# Antibody Fv mutations against a Paenibacillus carrier domain-containing protein

Target, a carrier domain-containing protein from an unclassified Paenibacillus: MTRDYIYEAIVQMITGHMNLPIAPETIAEELPLGDAGLALDSIQIIELAARIESQLGVKLSDSELLDIGGYTLGELLDTLQRRSEAV

Starting Fv, numbered sequentially along each chain: VH: EVQLLESGGGVVQPGGSLRLSCAASGFTYSIPRMNWVRQAPGRGLEWVSAIWGTFGRTYYADSVKGRFTISRDNSKNTLYLQMNSLRAEDTAVYYCAKYKDRDGGRYTANGIAYWGQGTLVTVSS VL: DIVMTQSPLSLPVTPGEPASISCRSSQSLLLARGNTFLDWYLQKPGQSPQLLIYLVSKRASGVPDRFSGSGSGTDFTLKISRVEAEDVGVYYCMQGLQKPYTFGQGTRLEIK

Computed backbone of the complex, before any changes:
């Protein structure tokens, strides 16, 4: 999967399915997923992870789920891109 | 260099239809996020519609919902605005507009950096 | 919808003097604890709008440093340290936080 495809899928999940009331143009790679950025709570992080698995076919590990609230969007994209290109 | 060029404006009767086009060029990456913004004569700017991303999610101002349809043809790098059931208040210069959405290959949050020259739509009896 | 209110609506200025334009939003434009989505645009006579300032205070490419933006939350200011003849036009603030994007009414800057 390309980085562009992953980025647009994630933004569509956040602004579409999860219905955050923000313009998708606000969602930049430096933006943290947690309190300093998108302010996703633990329930929303779990929902995002489930949608990533369903739509992109990438299952996040338990340790990744614990860490994801501290990621920027760019770090999440890097992780998903690497997992989709696995050895 | 990035260029946006609108076409398809003209004079039309109330209740008529027009299709606007915006030819886009000069991008080194995909054209994911496009907007229409209009300006009635002697008036300010009003956002009209947007199409966002490769999946093509669309957005409309309440004033045009159900009458206007935004679309694009990625093979031609062209954005469209189908305007039906036109009213006098739709008279405006229509701008194609685009956010700068990448810097150094990464997505950034910027303003609307690219604007076309506009195309005039006049709705009159 | 987020309402954007500019003042003044008309601003006559002597060349070489400073100018200041205010913009107020009906809601905070801050996304959580991150960016604040307030832009400024200039429309010169007979031209399309052009981006001047984004994210409150960041100058767009090619914009002279005599233009500066400031503010937070709901109150924003565009300043021109020394007005030049080429600065004539209508200035718009815009919120980019949520759709529908909304613009202020515009401030017409004119040379006395």
């Amino acid at each position: 999967m390309t980085r562009d495809y992953i980025y647009e899928a994630i933004v569509q999940m956040i602004t579409g399915h999860m219905n955050l009331p923000i313009a998708p143009e606000t969602i930049a790679e430096e933006l943290p997923l947690g309190d300093a950025g998108l302010a996703l709570d633990s329930i929303q992080i779990i929902e995002l992870a489930a949608r990533i698995e369903s739509q992109l076919g990438v299952k996040l590990s338990d340790s990744e789920l614990l860490d994801i609230g501290g990621y920027t969007l760019g770090e999440l994209l890097d992780t998903l891109q690497r997992r989709s290109e696995a050895v | 260099e990035v260029q946006l060029l609108e076409s398809g404006g003209g004079v039309v009767q109330p209740g008529g239809s027009l299709r606007l086009s915006c030819a886009a060029s000069g991008f080194t990456y995909s054209i994911p996020r496009m907007n229409w913004v209009r300006q009635a004569p002697g008036r300010g700017l009003e956002w009209v519609s947007a199409i966002w991303g490769t999946f093509g999610r669309t957005y409309y101002a309440d004033s045009v919902k159900g009458r206007f349809t935004i679309s694009r043809d990625n093979s031609k790098n062209t954005l469209y605005l189908q305007m039906n059931s036109l009213r006098a208040e739709d008279t405006a210069v229509y701008y194609c507009a685009k956010y700068k959405d990448r810097d150094g290959g990464r997505y950034t949050a910027n303003g609307i950096a690219y604007w076309g020259q506009g195309t005039l739509v006049t709705v009159s009896s | 919808d987020i309402v954007m209110t500019q003042s003044p609506l008309s601003l006559p200025v002597t060349p070489g003097e400073p100018a200041s334009i205010s913009c107020r939003s009906s809601q905070s434009l801050l996304l959580a604890r991150g960016n604040t989505f307030l832009d400024w645009y200039l429309q010169k006579p007979g031209q399309s709008p052009q981006l001047l300032i984004y994210l409150v205070s960041k100058r767009a490419s090619g914009v002279p440093d005599r233009f500066s933006g400031s503010g937070s939350g709901t109150d924003f200011t565009l300043k021109i340290s020394r007005v030049e003849a080429e600065d004539v036009g209508v200035y718009y603030c815009m919120q980019g936080l949520q759709k529908p994007y909304t613009f202020g009414q515009g401030t017409r800057l004119e040379i006395k």

All structures and binding effects here were computed, not measured.

## The heavy-chain loops and the light-chain flank

The first design changed heavy tryptophan 52 to leucine and heavy tyrosine 59 to tryptophan. Bottom line: predicted binding was about the same, so the starting Fv remained the reference, the best design so far and the base for further mutations. In CDR-H2, Trp52 had covered target Glu8, Val11 and Pro24, whereas leucine reached only Pro24. Either ring at 59 lay against that proline, and the larger one may have offset the loss.

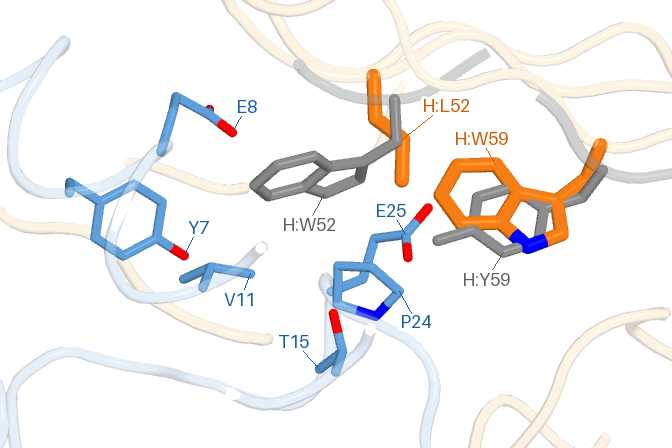
Heavy tryptophan 52 to leucine and tyrosine 59 to tryptophan near target Glu8 and Pro24, with old side chains gray, new ones orange and target residues blue. In every panel, a dashed line is a polar contact in that particular model; the text follows the consensus of the predictions, so the two can differ.

Heavy tyrosine 99 to threonine with heavy arginine 106 to tyrosine: a much worse predicted binder. In CDR-H3, Tyr99 had rested on target Glu25, while Arg106 formed salt bridges with target Glu29 and Asp78. The variant could not be placed reliably, so lost charge pairing was only a plausible cause.

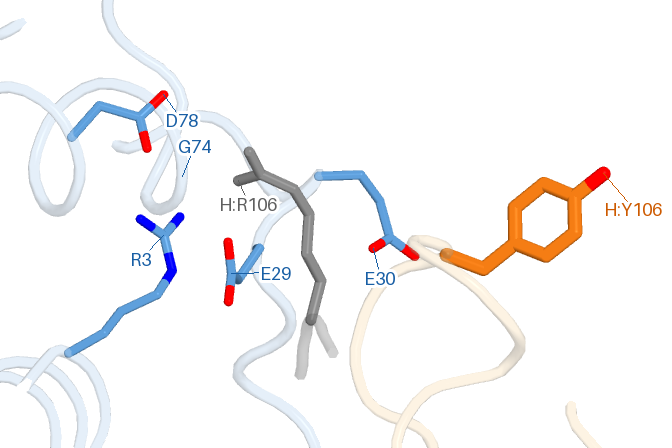
Heavy arginine 106 to tyrosine, overlaid on the reference pose near target Glu29 and Asp78.

Once heavy tryptophan 52 went to arginine, light alanine 32 to threonine and light glutamine 98 to tyrosine, the modelled grip was far looser than the reference's. No dependable pose emerged. Light Ala32 had touched target Gly37, and light Gln98 had skimmed target residues 21 to 23. Putting a charge beside nonpolar target Val11 and Pro24 may have hurt.

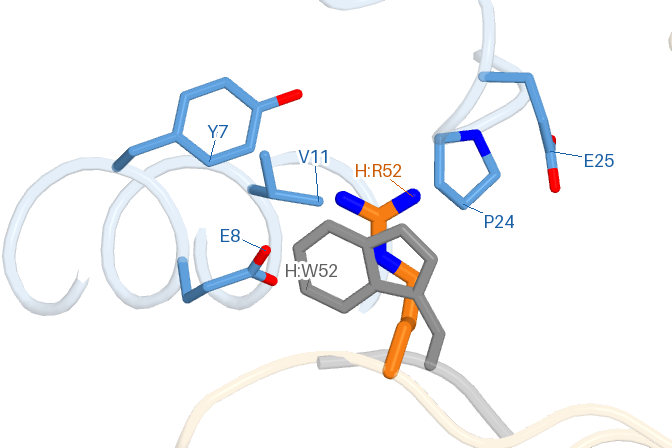
Heavy tryptophan 52 to arginine near target Glu8, Val11 and Pro24.

Bottom line on light arginine 33 to tyrosine and light phenylalanine 37 to asparagine: poorer predicted binding. These CDR-L1 residues had leaned on target Ala36 and Thr26, respectively. The new geometry was uncertain, but small, polar asparagine probably replaced the ring's packing surface poorly.

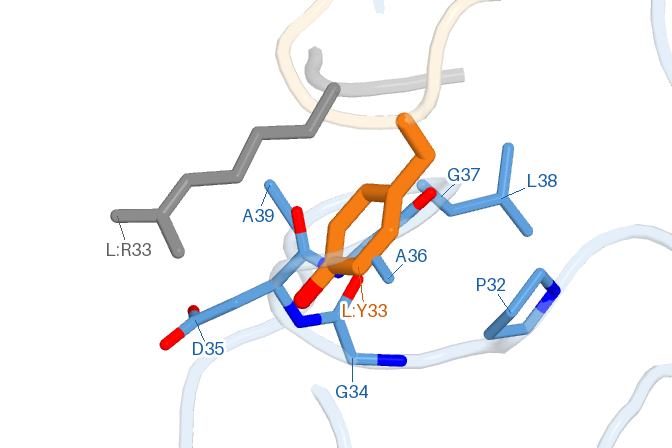
Light arginine 33 to tyrosine, overlaid on the reference pose near target Ala36.

Heavy tryptophan 52 to threonine, phenylalanine 55 to asparagine and arginine 102 to aspartate: a far weaker computed binder, with no trustworthy placement. Phe55 had spanned target Tyr5, Glu8, Ala9 and Gln12, and Arg102 had paired with target Asp4. Stripping two rings from that helix while setting acid against acid offered a likely explanation.

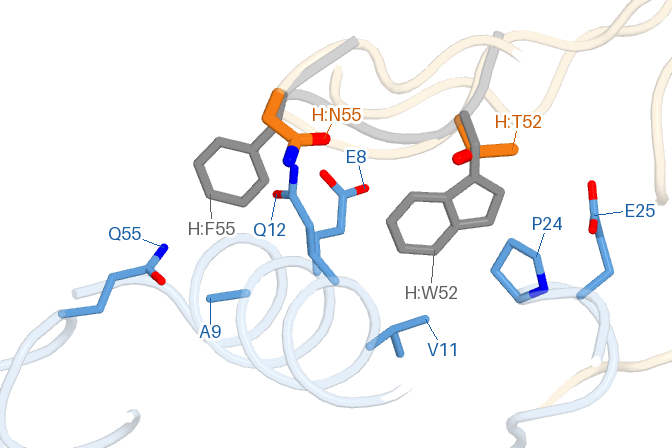
Heavy tryptophan 52 to threonine and phenylalanine 55 to asparagine, overlaid on the reference pose near target Glu8 and Gln12.

After mutating heavy arginine 102 to tyrosine and heavy glycine 105 to serine, the Fv was expected to hold on more loosely. Gly105 had only grazed target Glu29, so I suspected the loss of the charge facing target Asp4, although the new contacts were unresolved.

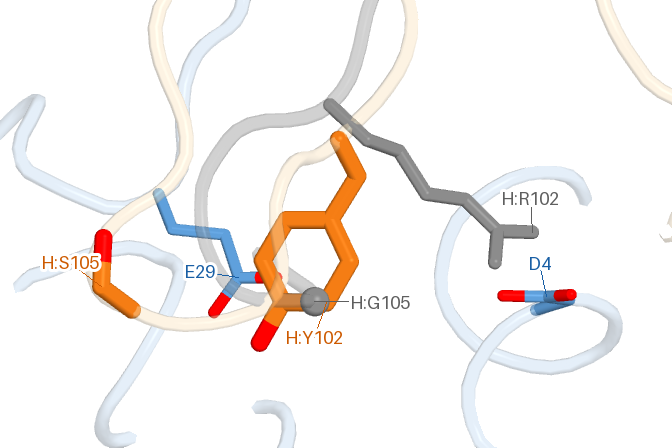
Heavy arginine 102 to tyrosine and glycine 105 to serine, overlaid on the reference pose near target Asp4 and Glu29.

## CDR-H2 along the target's first helix

Bottom line on heavy threonine 54 to glycine and heavy arginine 57 to methionine: greatly improved predicted binding, and a new reference. Gly54 kept the backbone hydrogen bond to target Glu8 while shedding threonine's other contacts there. Arg57 had hydrogen-bonded to the backbone of target Thr15, whereas Met57 settled against target Gln12 and Pro24. A flexible, nonpolar chain may have suited that patch better, but neither mutation was tested alone.

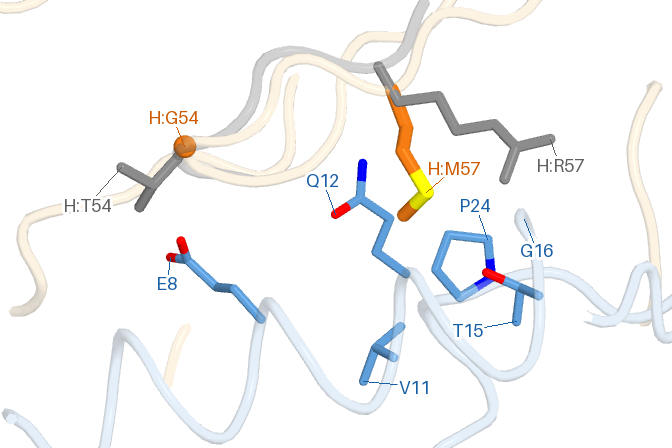
Heavy threonine 54 to glycine and arginine 57 to methionine near target Glu8, Gln12 and Pro24.

## The acidic patch and the light-chain contacts

Heavy isoleucine 31 to histidine, heavy arginine 106 to histidine and light leucine 97 to threonine: a much poorer binder in the prediction, with no clear pose. The original residues had met target Glu8, Glu29 and Ala23, respectively. Histidine, being mostly neutral, was unlikely to preserve the Glu29 salt bridge.

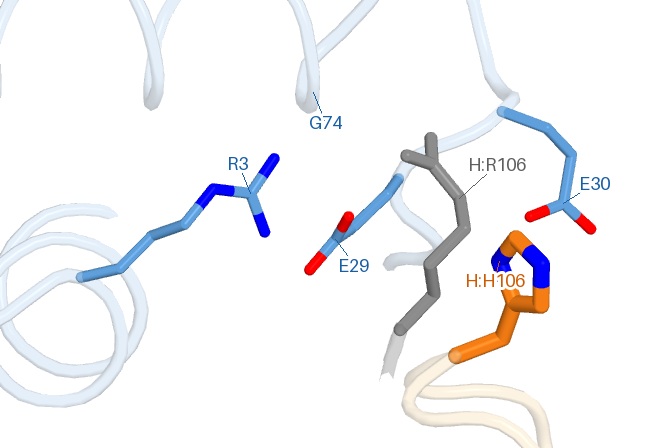
Heavy arginine 106 to histidine near target Arg3 and Glu29.

Once heavy arginine 102 went to histidine and light phenylalanine 37 to threonine, the computed grip weakened sharply. The complex was too uncertain to read, but the mutations removed both the charge facing target Asp4 and the ring on target Thr26. Either could have mattered.

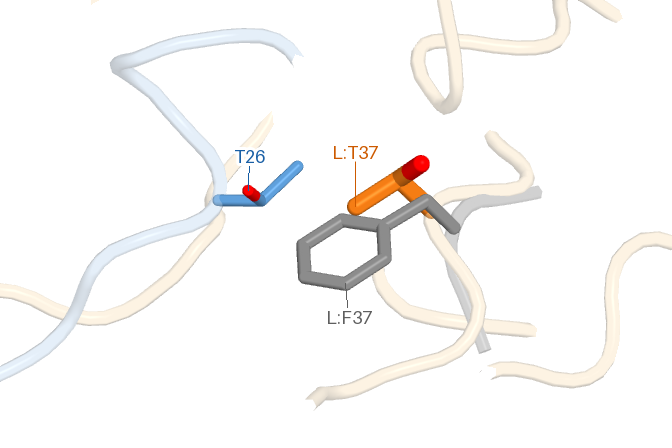
Light phenylalanine 37 to threonine, overlaid on the reference pose near target Thr26.

Bottom line on heavy tyrosine 59 to phenylalanine, heavy arginine 106 to glycine and light leucine 31 to glutamine: much poorer modelled binding. Phe59 still met target Pro24, but Gly106 lost the Glu29 salt bridge. Light Gln31 traded nonpolar contact with target Ile22 and Leu31 for hydrogen bonds to target Thr26. The pose shifted and heavy Tyr107 let go of target Asp4, so the new bonds apparently could not cover the losses.

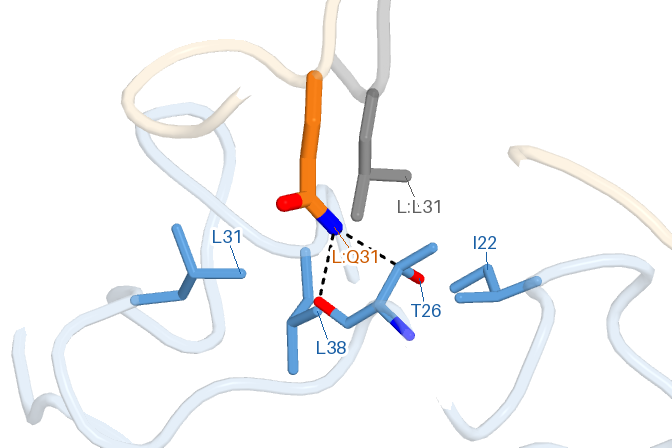
Light leucine 31 to glutamine near target Ile22, Thr26 and Leu31.

Light alanine 32 to leucine with light arginine 33 to threonine: a far worse predicted binder. Leu32 extended alanine's contact with target Gly37 to Ala36 and Ala39, and Thr33 hydrogen-bonded to the backbone of Ala36, where arginine had packed. These contacts did not explain the drop.

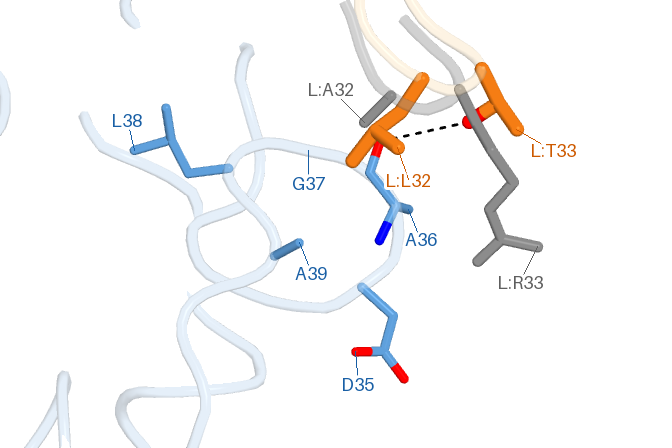
Light alanine 32 to leucine and arginine 33 to threonine near target Ala36, Gly37 and Ala39.

With heavy tyrosine 29 changed to arginine and light phenylalanine 37 to serine, the expected hold was much looser. Arg29 gained a salt bridge to target Asp4, where tyrosine had made no lasting contact. However, Ser37 only brushed target Thr26, and light Arg33 and Lys99 lost their packing on target Ala36 and Ala23. The lost packing seemed to outweigh the added charge pair.

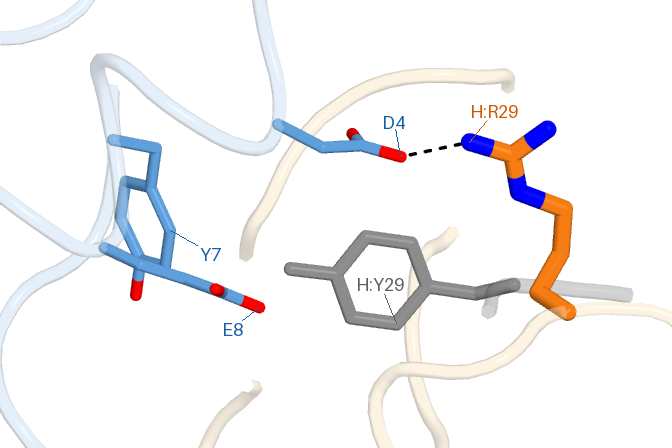
Heavy tyrosine 29 to arginine near target Asp4.

Bottom line on heavy serine 30 to asparagine, heavy tyrosine 107 to isoleucine and light leucine 97 to methionine: far weaker predicted binding, without a credible pose. Ser30 had no stable partner, and Leu97 had bonded to target Ala23 through its backbone. Tyr107 had lain against target Asp4, Tyr7 and Glu29 and hydrogen-bonded to both acidic residues, a role that short, branched isoleucine probably could not fill.

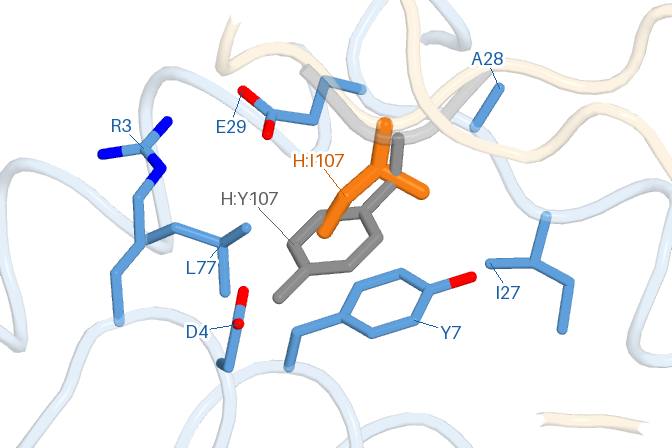
Heavy tyrosine 107 to isoleucine near target Asp4, Tyr7 and Glu29.

## CDR-L3, CDR-L1 and the neighboring CDR-H3

Light alanine 32 to glycine with light tyrosine 101 to arginine: essentially no change in computed binding, so neither was kept. Tyr101 had touched target Ala23 and hydrogen-bonded to target Glu25, while Arg101 formed a salt bridge with Glu25 instead. Gly32 barely reached target Gly37, but light Arg33 picked up target Asp35. Gains and losses may have cancelled.

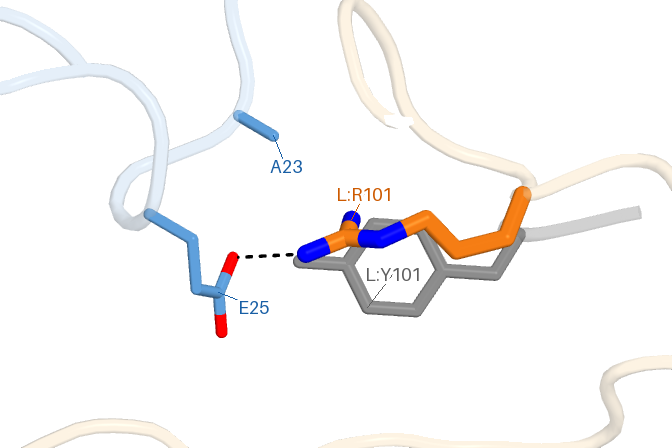
Light tyrosine 101 to arginine near target Ala23 and Glu25.

Once heavy asparagine 110 went to serine and light tyrosine 101 to phenylalanine, the predicted grip tightened, and this design became the reference. Neither residue at heavy 110 engaged the target steadily. Phe101 gave up the hydrogen bond and lay against target Ala23 and Glu25, suggesting that the hydroxyl was dispensable.

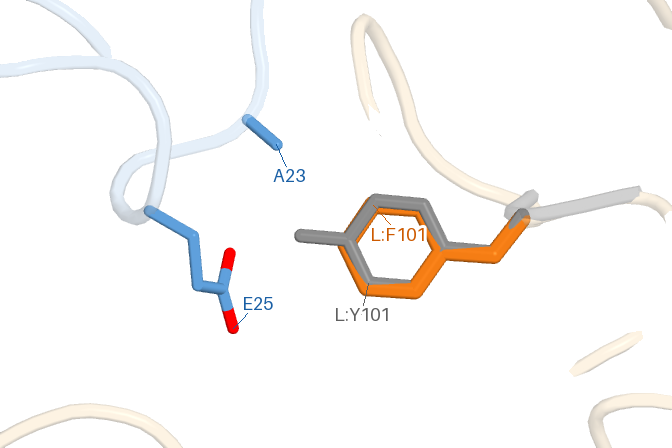
Light tyrosine 101 to phenylalanine near target Ala23 and Glu25.

Bottom line on heavy threonine 108 to glutamate, light asparagine 35 to tyrosine and light valine 56 to alanine: improved modelled binding, and all three were carried forward. Asn35 had hardly reached target Glu30, whereas Tyr35 covered target Ala28 and Leu31. Light Leu97 also gained contact with target Ile22, and light Gln98 bonded to the backbone of target Pro21. Heavy 108 stayed marginal and light 56 made no regular contact, leaving the new ring as the likeliest, though unproven, contributor.

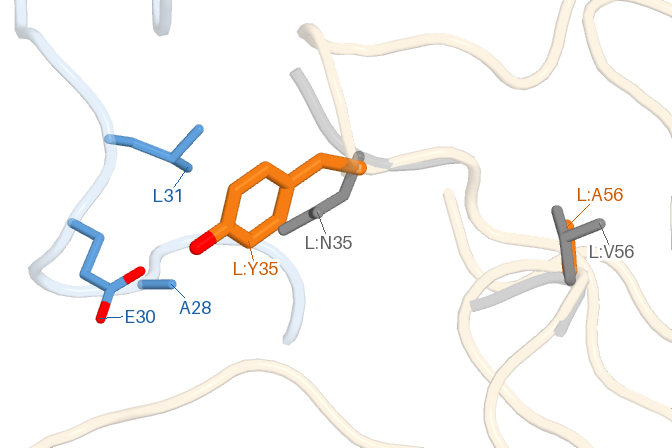
Light asparagine 35 to tyrosine and valine 56 to alanine, shown with target Ala28, Glu30 and Leu31.

Heavy arginine 106 to tyrosine with light leucine 97 to isoleucine: a much worse predicted binder, whose placement was unreliable. Tyrosine could not reproduce the salt bridge to target Glu29, and isoleucine's branching may have disturbed the fit against target Ile22 and Ala23.

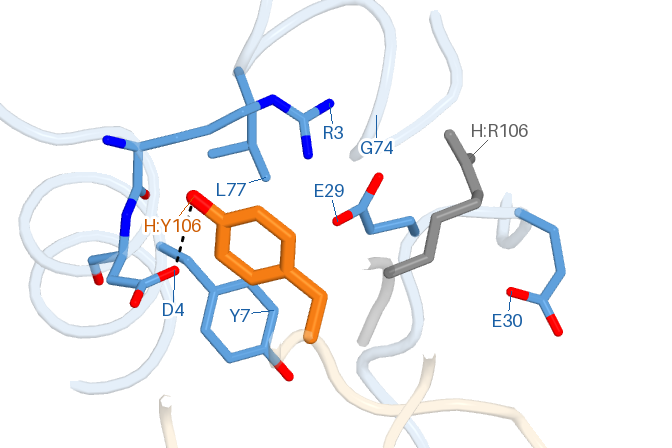
Heavy arginine 106 to tyrosine near target Arg3 and Glu29.

## The whole interface

The best design carried heavy Gly54, Met57, Glu108 and Ser110 with light Tyr35, Ala56 and Phe101. It was predicted to bind far better than the starting Fv, with a confidently modelled interface.

Its sequence: VH: EVQLLESGGGVVQPGGSLRLSCAASGFTYSIPRMNWVRQAPGRGLEWVSAIWGGFGMTYYADSVKGRFTISRDNSKNTLYLQMNSLRAEDTAVYYCAKYKDRDGGRYEASGIAYWGQGTLVTVSS VL: DIVMTQSPLSLPVTPGEPASISCRSSQSLLLARGYTFLDWYLQKPGQSPQLLIYLASKRASGVPDRFSGSGSGTDFTLKISRVEAEDVGVYYCMQGLQKPFTFGQGTRLEIK

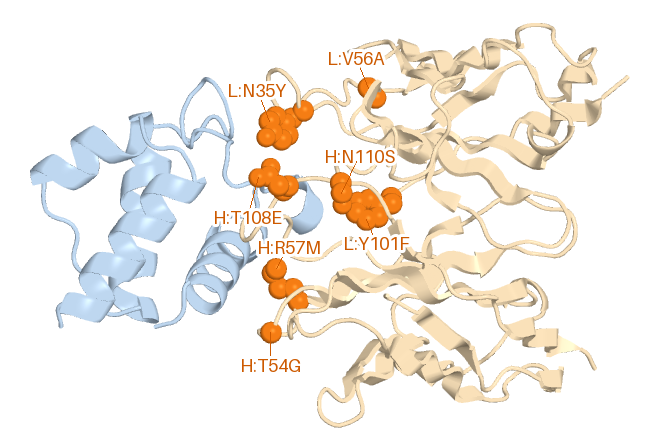
The final complex, with the target pale blue, the binder pale orange and side chains that differ from the start as orange spheres.

The predictions favored aromatic and nonpolar cover over the target's first helix and Pro24, supplied by heavy Trp52, Phe55, Met57 and Tyr59 around a compact Gly54. They favored heavy Arg102 and Arg106 opposite target Asp4 and Glu29, with heavy Tyr107 spanning both. On the light chain, they favored leucines at 31 and 97 against target Ile22, and rings at 35, 37 and 101 along target residues 23 to 31, although a design with arginine at 101 was tolerated.

Because mutations always came in groups, the warnings were inferences too. The predictions argued against removing either of those heavy-chain arginines, replacing heavy Tyr107, putting polar residues at heavy 52 or light 37, and giving up established packing for an extra hydrogen bond or salt bridge.